# Substitutions in a minibinder against a BED-type domain-containing protein

The starting design is a helical minibinder of 79 residues, set against a loop and the adjoining helix of its target, a BED-type domain-containing protein.

Target sequence: MPSMTTSKVSRWDQHGREHTVHVSKSGVQRTLRCATCGWQKKAQFLPWLKAEEHLAEEHQATVDPTDS

Starting design: SIKKEFKDSFEKNGVSPKKDRRKIRRFFRRVIKGEDPDKVAIKLAKEVGVSPRKIDNIFSPFENKMSIEQMSALFDAIN

Modelled complex:
């Protein structure tokens, strides 16, 4: 699956607030940036997993309305 | 030491640098050759019998410090 189709990861907390990690490509690396708190991380692998972990741990944002 | 930290990171996540050495070496070769690093990481997870999150946990602490080539060389130094 091409990672270019996943440029952000959004999850909702139990209060209905959306939290988003933006994924941008910088050469061969991806940079993750959380729009809620400004957290940043460089990733070489599996950036969506790092994004999910951050959203869950720091914002209690685990709800994905597209998940079945 | 960074070598011990790297070795410990594998073991903490259920992957043995000795038992899984060939699979880990293949992973590094594929990524260095330019295969999609996400797909190759998922393949490694399947081959060693752990979730992709475990593979991510292994490498994540080092991804801002080392290139893939440096990680490969560090892995070669683990006995």
């Amino acid at each position: 699956m091409p990672s270019m189709t996943t440029s952000k990861v959004s999850r909702w907390d139990q209060h209905g607030r959306e939290h988003t990690v933006h994924v941008s490509k910088s050469g061969v690396q991806r940079t993750l940036r959380c729009a809620t708190c400004g957290w940043q991380k460089k990733a070489q692998f599996l950036p969506w997993l790092k994004a999910e972990e951050h959203l869950a741990e720091e914002h209690q944002a685990t709800v994905d309305p597209t998940d079945s | 030491s960074i070598k011990k930290e790297f070795k410990d990171s594998f073991e903490k996540n259920g992957v043995s640098p000795k038992k899984d050495r060939r699979k880990i070496r293949r992973f590094f070769r594929r990524v260095i050759k330019g295969e999609d690093p996400d797909k190759v990481a998922i393949k490694l997870a399947k081959e060693v019998g752990v979730s992709p999150r475990k593979i991510d946990n292994i490498f994540s602490p080092f991804e801002n410090k080392m290139s893939i080539e440096q990680m490969s060389a560090l892995f070669d130094a683990i006995n």

All structures and binding outcomes described here are computed, not measured.

The target loop presents Phe45 to binder residues Phe27, Val31, Pro37, Phe59, Glu63 and Ile68, while the neighbouring target Leu46 lies against binder helices 3 and 4. Around this hydrophobic centre, binder Asp38 pairs with target Arg30, binder Arg53 with target Glu52, and binder Asp56 and Glu63 with target Lys50.

Each design is made from, and compared with, the best one so far, called the template. All substitutions are in the binder.

## Design 1: leucine in place of Ile42, aspartate in place of Phe59

Ile42, in helix 3, rests on target Leu46 and Trp48, and Phe59, in helix 4, on target Phe45. Under these substitutions, the interface is predicted to become far weaker. No reliable binding arrangement emerges. Burying a carboxylate against an aromatic ring is the likelier cause, although the substitutions are not tested separately.

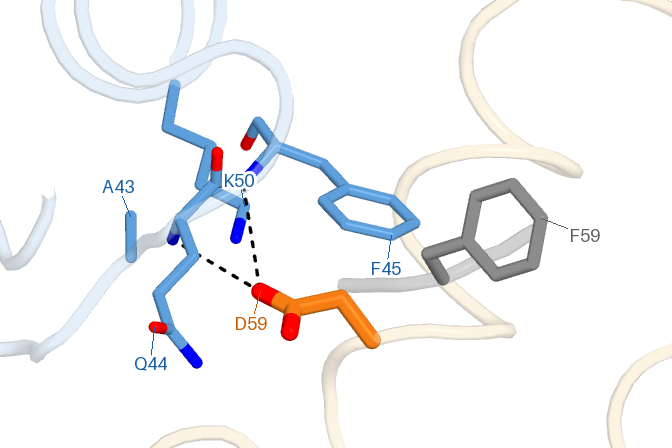
Aspartate in place of Phe59 near target Phe45 and Lys50, with the old side chain gray, the new one orange and target residues blue. Each close-up shows one of several predicted models, with close polar atoms joined by dashes; the discussion ignores those that don't recur across predictions.

## Design 2: glutamine in place of Pro37

Pro37, in helix 3, lies against target Phe45. According to the prediction, the glutamine variant binds worse than the template. Its placement on the target is uncertain. A compact, nonpolar proline ring probably suits the phenyl group better than a flexible amide does.

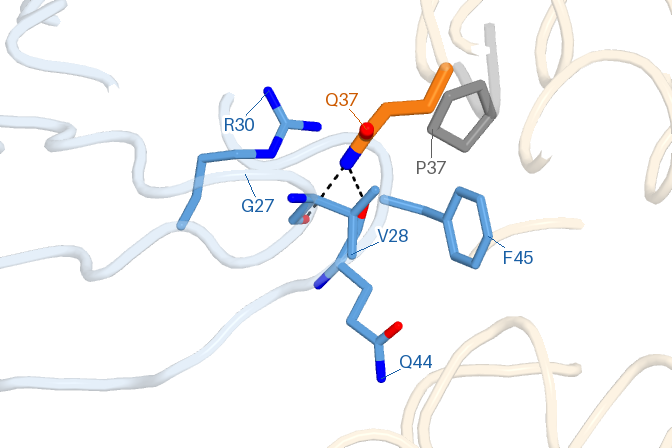
Glutamine in place of Pro37, with target Val28, Arg30 and Phe45.

## Design 3: methionine in place of Phe27, lysine in place of Arg53

Phe27, in helix 2, touches target Phe45; Arg53, in helix 4, meets target Leu49 and Glu52. Carrying both substitutions, the binder is improved in predicted binding and becomes the template.

Both hydrophobic contacts persist, but the salt bridge from Lys53 goes to target Glu53. Binder Ala41 now reaches target Phe45, and binder Glu63 trades packing against that residue for a hydrogen bond to its backbone. Either substitution might allow this adjusted fit.

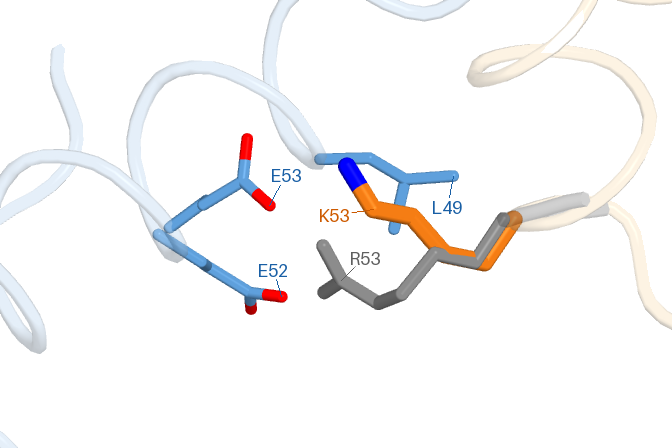
Lysine in place of Arg53, with target Leu49, Glu52 and Glu53.

## Design 4: aspartate in place of Ser60

Ser60, in helix 4, hydrogen-bonds through its backbone to target Lys41. Aspartate here probably improves binding, as modelled, and is carried forward. Asp60 forms salt bridges with target Lys41 and Lys50, while the packing of binder Glu63 shifts from target Ala43 to Phe45. A negative charge within reach of both lysines plausibly accounts for the gain.

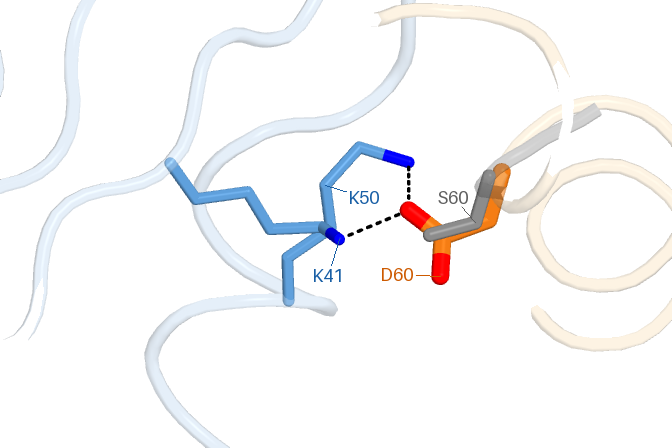
Aspartate in place of Ser60, with target Lys41 and Lys50.

## Design 5: alanine in place of Val40

Val40, in helix 3, has no lasting contact with the target. Introducing alanine decreases the predicted affinity. Ala40 also stays clear, while binder Asp60 and Ile68 gain packing against target Lys50 and Gln44, respectively. These contacts do not explain the loss; the smaller side chain may support the binder's own fold less well.

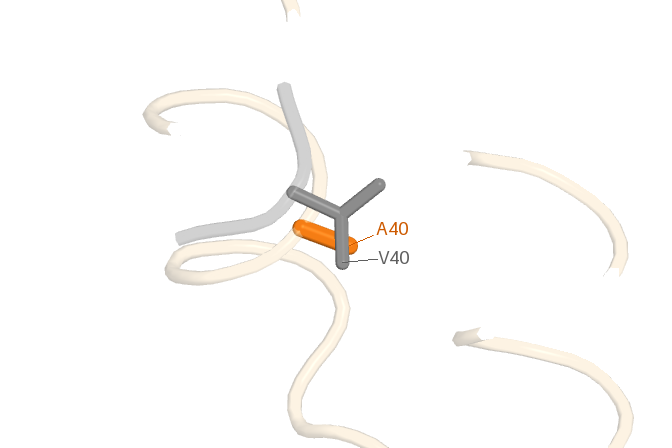
Alanine in place of Val40, with no target residue near enough to draw.

## Design 6: glutamate in place of Lys53 and Asp56, serine in place of Glu63, proline in place of Ile68

Lys53 pairs with target Glu53, and Asp56 and Glu63 with target Lys50. Glu63 and Ile68, the latter in helix 5, also hold target Gln44 and Phe45. In this variant, the modelled interaction is greatly weakened, and no dependable complex forms. Charge repulsion at position 53, a lost salt bridge at 63 and proline's missing backbone NH at 68 could all contribute.

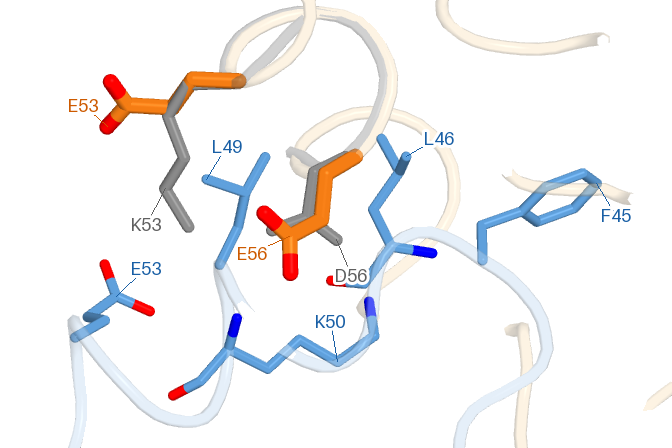
Glutamate in place of Asp56 and Lys53, overlaid on the template's pose near target Leu49, Lys50 and Glu53.

## Design 7: leucine in place of Pro52, glycine in place of Lys53, methionine in place of Phe59, arginine in place of Ile68

Pro52, in helix 4, grazes target Leu46 and Leu49. Lys53 engages target Leu49 and Glu53, while Phe59 and Ile68 rest on target Phe45. Under these substitutions, the interface is expected to become much weaker.

The binder shifts: Leu52 meets target Trp48, Met59 keeps target Phe45, and Arg68 lies on target Val28. Gly53 only brushes target Leu49, and binder Ile42 leaves target Leu46. The lost salt bridge and disturbed hydrophobic packing probably outweigh the new contacts.

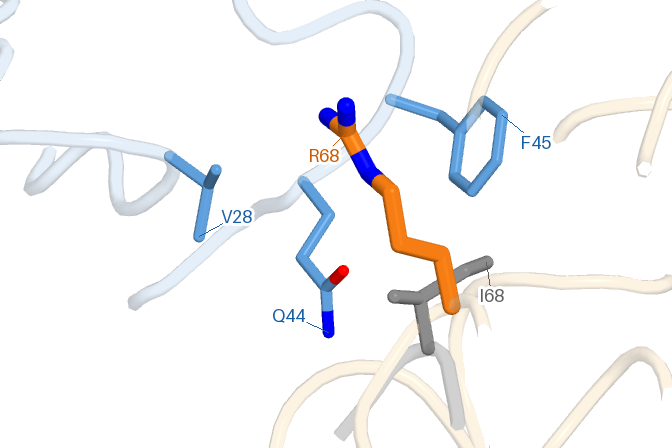
Arginine in place of Ile68, with target Val28, Gln44 and Phe45.

## Design 8: phenylalanine in place of Met27, leucine in place of Val31, threonine in place of Ser51, glutamate in place of Asp60

Met27 and Val31 lightly touch target Phe45, loop residue Ser51 has no stable partner, and Asp60 bridges target Lys41 and Lys50. According to the prediction, this variant binds far worse than the template. It cannot be placed with confidence. Every new side chain is larger, so crowding is plausible, but no single substitution can be blamed.

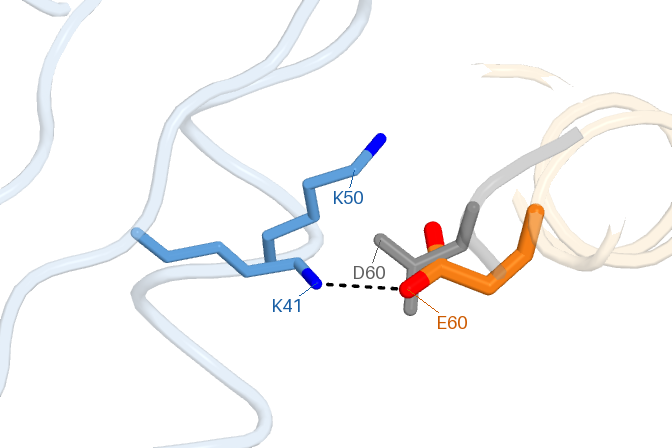
Glutamate in place of Asp60, with target Lys41 and Lys50.

## Design 9: methionine in place of Phe6, leucine in place of Arg21 and Ile42, aspartate in place of Lys43

Of these residues in helices 1 to 3, only Ile42 consistently touches the target, at Leu46 and Trp48. Carrying these substitutions, the binder is improved in computed binding and becomes the template.

Leu42 keeps the same partners and the others remain outside the interface, so the contacts leave the gain unexplained. The lower net charge might suit this lysine-bearing site. That leucine is tolerated here also points to Asp59 as the problem in design 1.

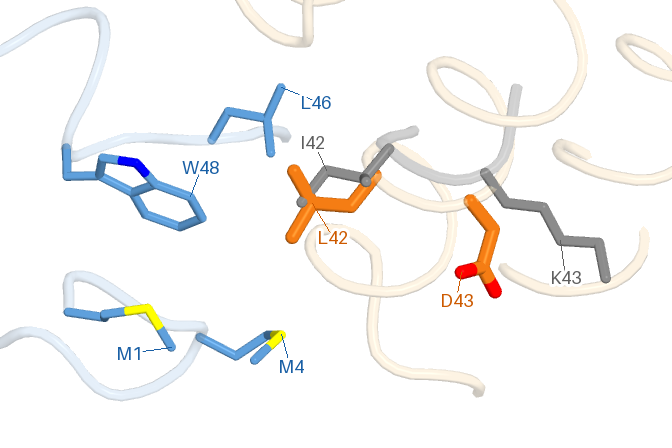
Leucine in place of Ile42 and aspartate in place of Lys43, with target Met4, Leu46 and Trp48.

## Design 10: isoleucine in place of Lys39 and Leu42, arginine in place of Lys53, serine in place of Asp56

Lys39, in helix 3, has no regular target contact, and Leu42 covers target Leu46 and Trp48. Lys53 and Asp56 both touch target Leu49 and pair with target Glu53 and Lys50, respectively. As modelled, this combination probably impairs binding severely.

Both isoleucines reach target Met4, Arg53 pairs with target Glu52, and Ser56 hydrogen-bonds to target Lys50. Neither Arg53 nor Ser56 covers target Leu49, which, with the lost charge at 56, may explain the decline.

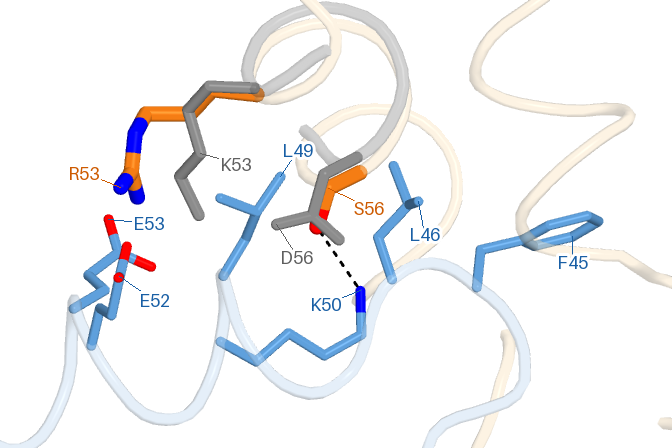
Serine in place of Asp56 and arginine in place of Lys53, with target Leu49, Lys50, Glu52 and Glu53.

## Design 11: lysine in place of Asp38, leucine in place of Phe59

Asp38, in helix 3, pairs with target Arg30, hydrogen-bonds to the backbone of target Leu46 and touches target Met4 and Trp48. Phe59 adjoins target Phe45. Introducing these substitutions sharply decreases the predicted affinity, leaving no well-defined complex. Lysine probably repels the arginine and cannot accept the hydrogen bond; losing the ring at 59 may add to the cost.

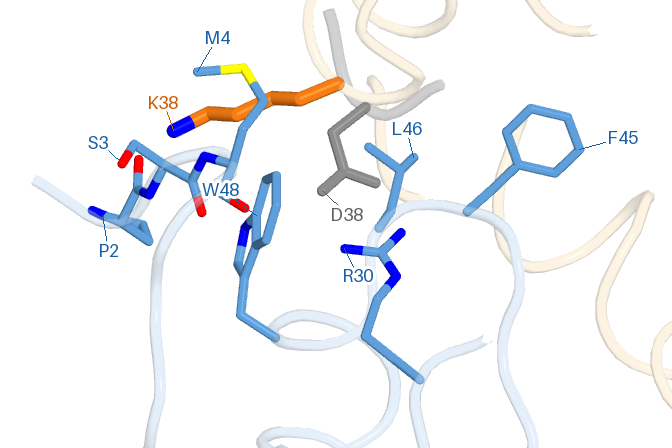
Lysine in place of Asp38, overlaid on the template's pose near target Arg30, Leu46 and Trp48.

## Design 12: serine in place of Met66

Met66, in the loop before helix 5, hydrogen-bonds through its backbone to target Gln44. In the serine variant, the computed interaction is greatly weakened, and the binder's position is unresolved. Serine has the same backbone, so that contact does not explain the result. The methionine side chain may help hold the loop in shape.

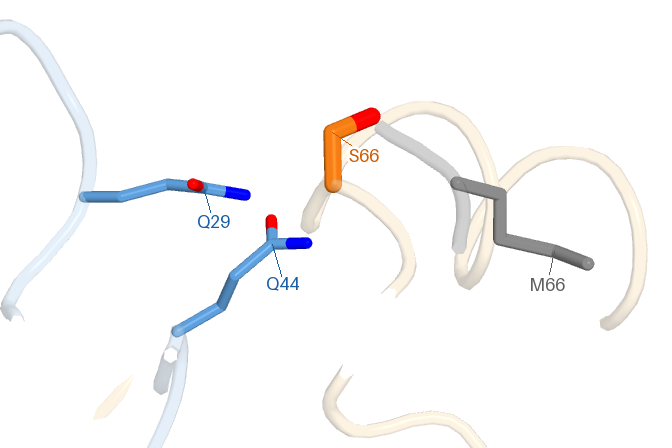
Serine in place of Met66, overlaid on the template's pose near target Gln29 and Gln44.

## Design 13: methionine in place of Leu42, tyrosine in place of Lys53, asparagine in place of Asp60, alanine in place of Ser67

Leu42 contacts target Leu46 and Trp48, and loop residue Ser67 skims target Gln44. Lys53 pairs with target Glu53, and Asp60 with target Lys41 and Lys50. Under these substitutions, the interface is predicted to become far weaker.

Met42 loses target Trp48, while Ala67 changes little. Tyr53 and Asn60 hydrogen-bond to target Glu52 and Lys41, respectively. These neutral side chains probably compensate poorly for the missing salt bridges.

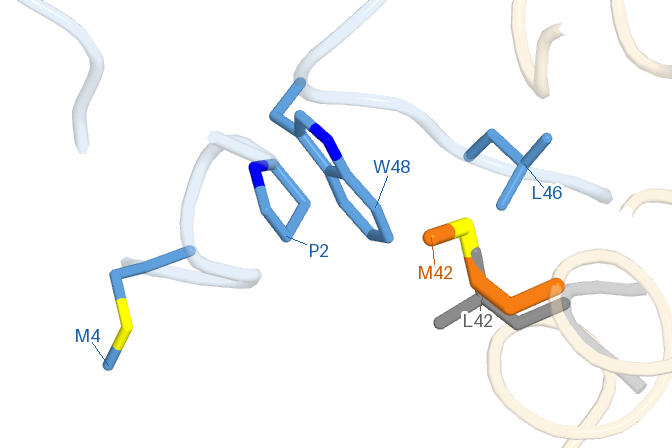
Methionine in place of Leu42, with target Met4, Leu46 and Trp48.

## Design 14: leucine in place of Met27, methionine in place of Asp36

Met27 makes glancing contact with target Phe45, as loop residue Asp36 does with target Met4. According to the prediction, this variant binds much worse than the template.

Leu27 settles against target Phe45, Met36 has no steady partner, and binder Asp56 gains packing against target Lys50. These contacts offer no clear explanation. Aspartate often caps the start of a helix, so Asp36 may stabilize helix 3.

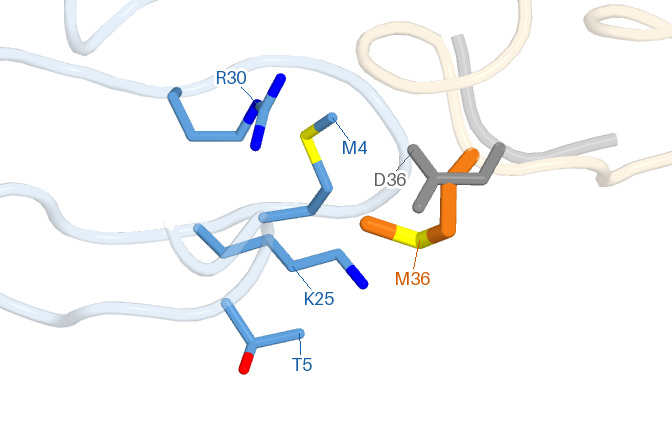
Methionine in place of Asp36, with target Met4, Lys25 and Arg30.

## Design 15: glutamate in place of Asp56

Asp56 lies against target Leu46 and Leu49 and pairs with target Lys50. By the computation, glutamate here probably impairs binding greatly.

Glu56 keeps the salt bridge but leaves target Leu49. Binder Leu42 loses target Trp48, and binder Glu63 loses its packing against target Phe45 and its bridge to target Lys50. New contacts, including binder Val31 with target Phe45 and binder Asn64 with the backbone of target Lys42, apparently do not compensate. With charge conserved, the extra length is the likely cause.

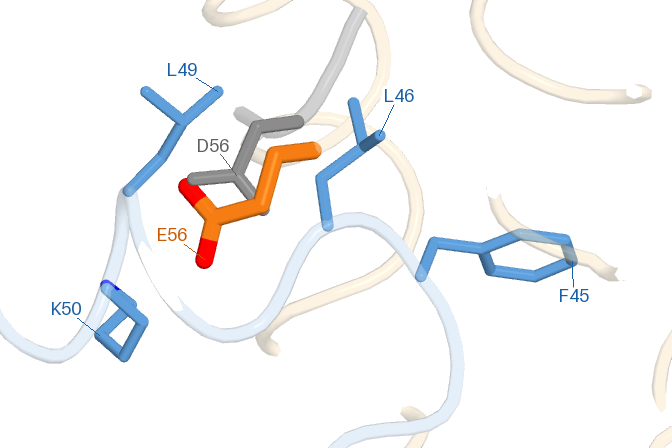
Glutamate in place of Asp56, with target Leu46, Leu49 and Lys50.

## Design 16: glutamate in place of Asp36, histidine in place of Asp38, asparagine in place of Asp60, tyrosine in place of Ile68

Asp36 grazes target Met4, and Ile68 rests on target Gln44 and Phe45. Asp38 pairs with target Arg30, and Asp60 with target Lys41 and Lys50. Carrying these substitutions, the binder is severely impaired in predicted binding and finds no convincing position. Removing the carboxylates that face these basic residues is a plausible cause, though tyrosine's bulk may also matter.

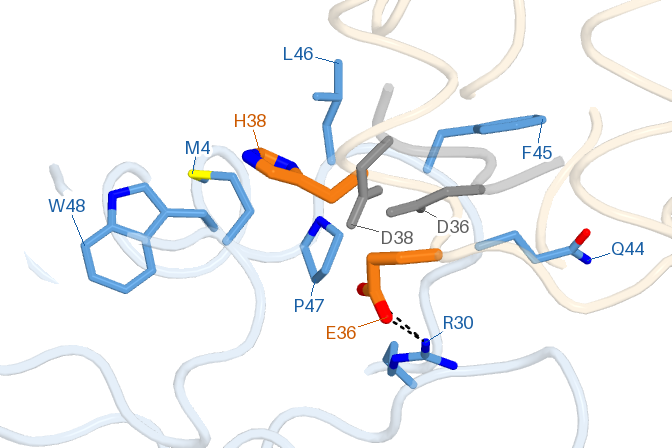
Histidine in place of Asp38 and glutamate in place of Asp36, with target Met4, Arg30 and Leu46.

## Design 17: valine in place of Asp38, phenylalanine in place of Leu42

Both original residues touch target Leu46 and Trp48, and Asp38 also pairs with target Arg30. These substitutions probably cause a large loss of modelled binding. No trustworthy arrangement results. Valine cannot reproduce aspartate's polar bonds, and phenylalanine may crowd the target tryptophan; either could be responsible.

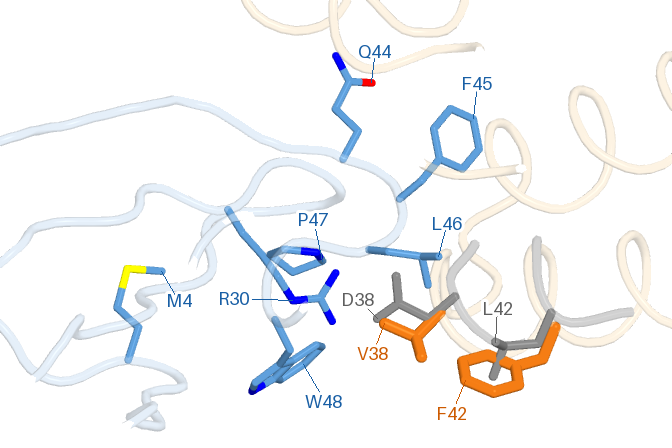
Valine in place of Asp38 and phenylalanine in place of Leu42, with target Arg30, Leu46 and Trp48.

## Design 18: glutamate in place of Lys53, serine in place of Glu63

Lys53 pairs with target Glu53. Glu63, further along helix 4, pairs with target Lys50 and hydrogen-bonds to the backbone of target Gln44 and Phe45. Introducing both substitutions greatly decreases the expected affinity, and the binding geometry is uncertain. Glutamate at 53 probably faces a like charge, while serine is likely too short to maintain the network at 63.

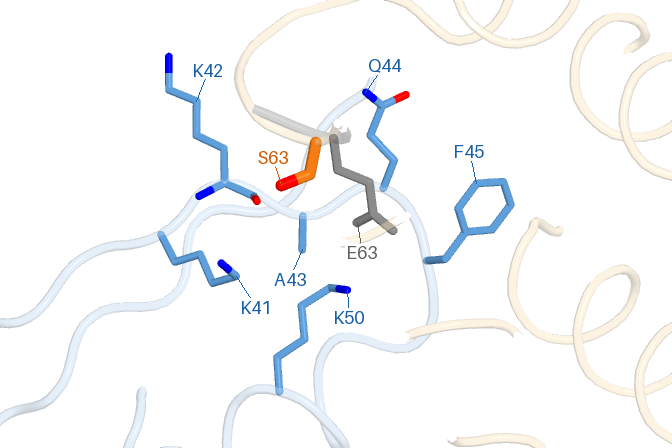
Serine in place of Glu63, overlaid on the template's pose near target Gln44, Phe45 and Lys50.

## The final design and what the predictions favor

Design 9 is the best overall, with far better predicted binding than the start and a confidently modelled interface. It combines Met27 and Lys53 from design 3, Asp60 from design 4, and its own Met6, Leu21, Leu42 and Asp43.

Final design: SIKKEMKDSFEKNGVSPKKDLRKIRRMFRRVIKGEDPDKVALDLAKEVGVSPKKIDNIFDPFENKMSIEQMSALFDAIN

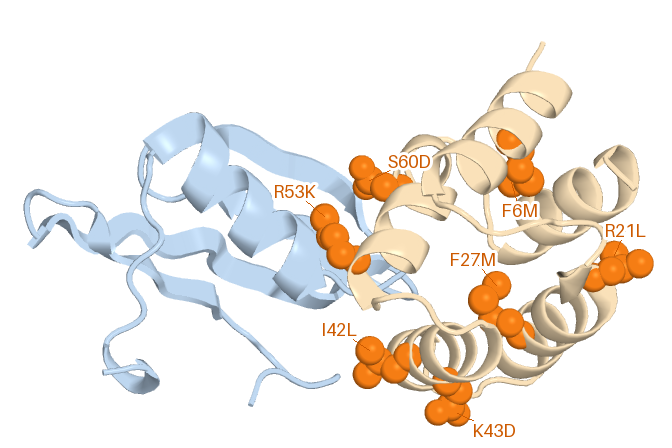
The final complex, with the target pale blue, the binder pale orange and side chains that differ from the start as orange spheres.

The predictions favor nonpolar cover for the target's hydrophobic centre: binder Pro37, Phe59 and Ile68 around target Phe45, binder Ala41 and Leu42 on target Leu46, and Leu42 also on target Trp48. Around this centre they favor complementary charges, with binder Asp38 facing target Arg30, binder Asp56, Asp60 and Glu63 around target Lys50, Asp60 also reaching target Lys41, and binder Lys53 facing target Glu53. Binder Glu63 and Met66 secure target Gln44 through hydrogen bonds.

Single substitutions give the clearest support for aspartate at binder positions 56 and 60, proline at 37, valine at 40 and methionine at 66; the other preferences rest on contacts or combined substitutions. The predictions argue against neutralizing or reversing the paired charges, lengthening Asp56, putting polar groups in the nonpolar cover of target Phe45, and shrinking side chains that may support the binder's fold.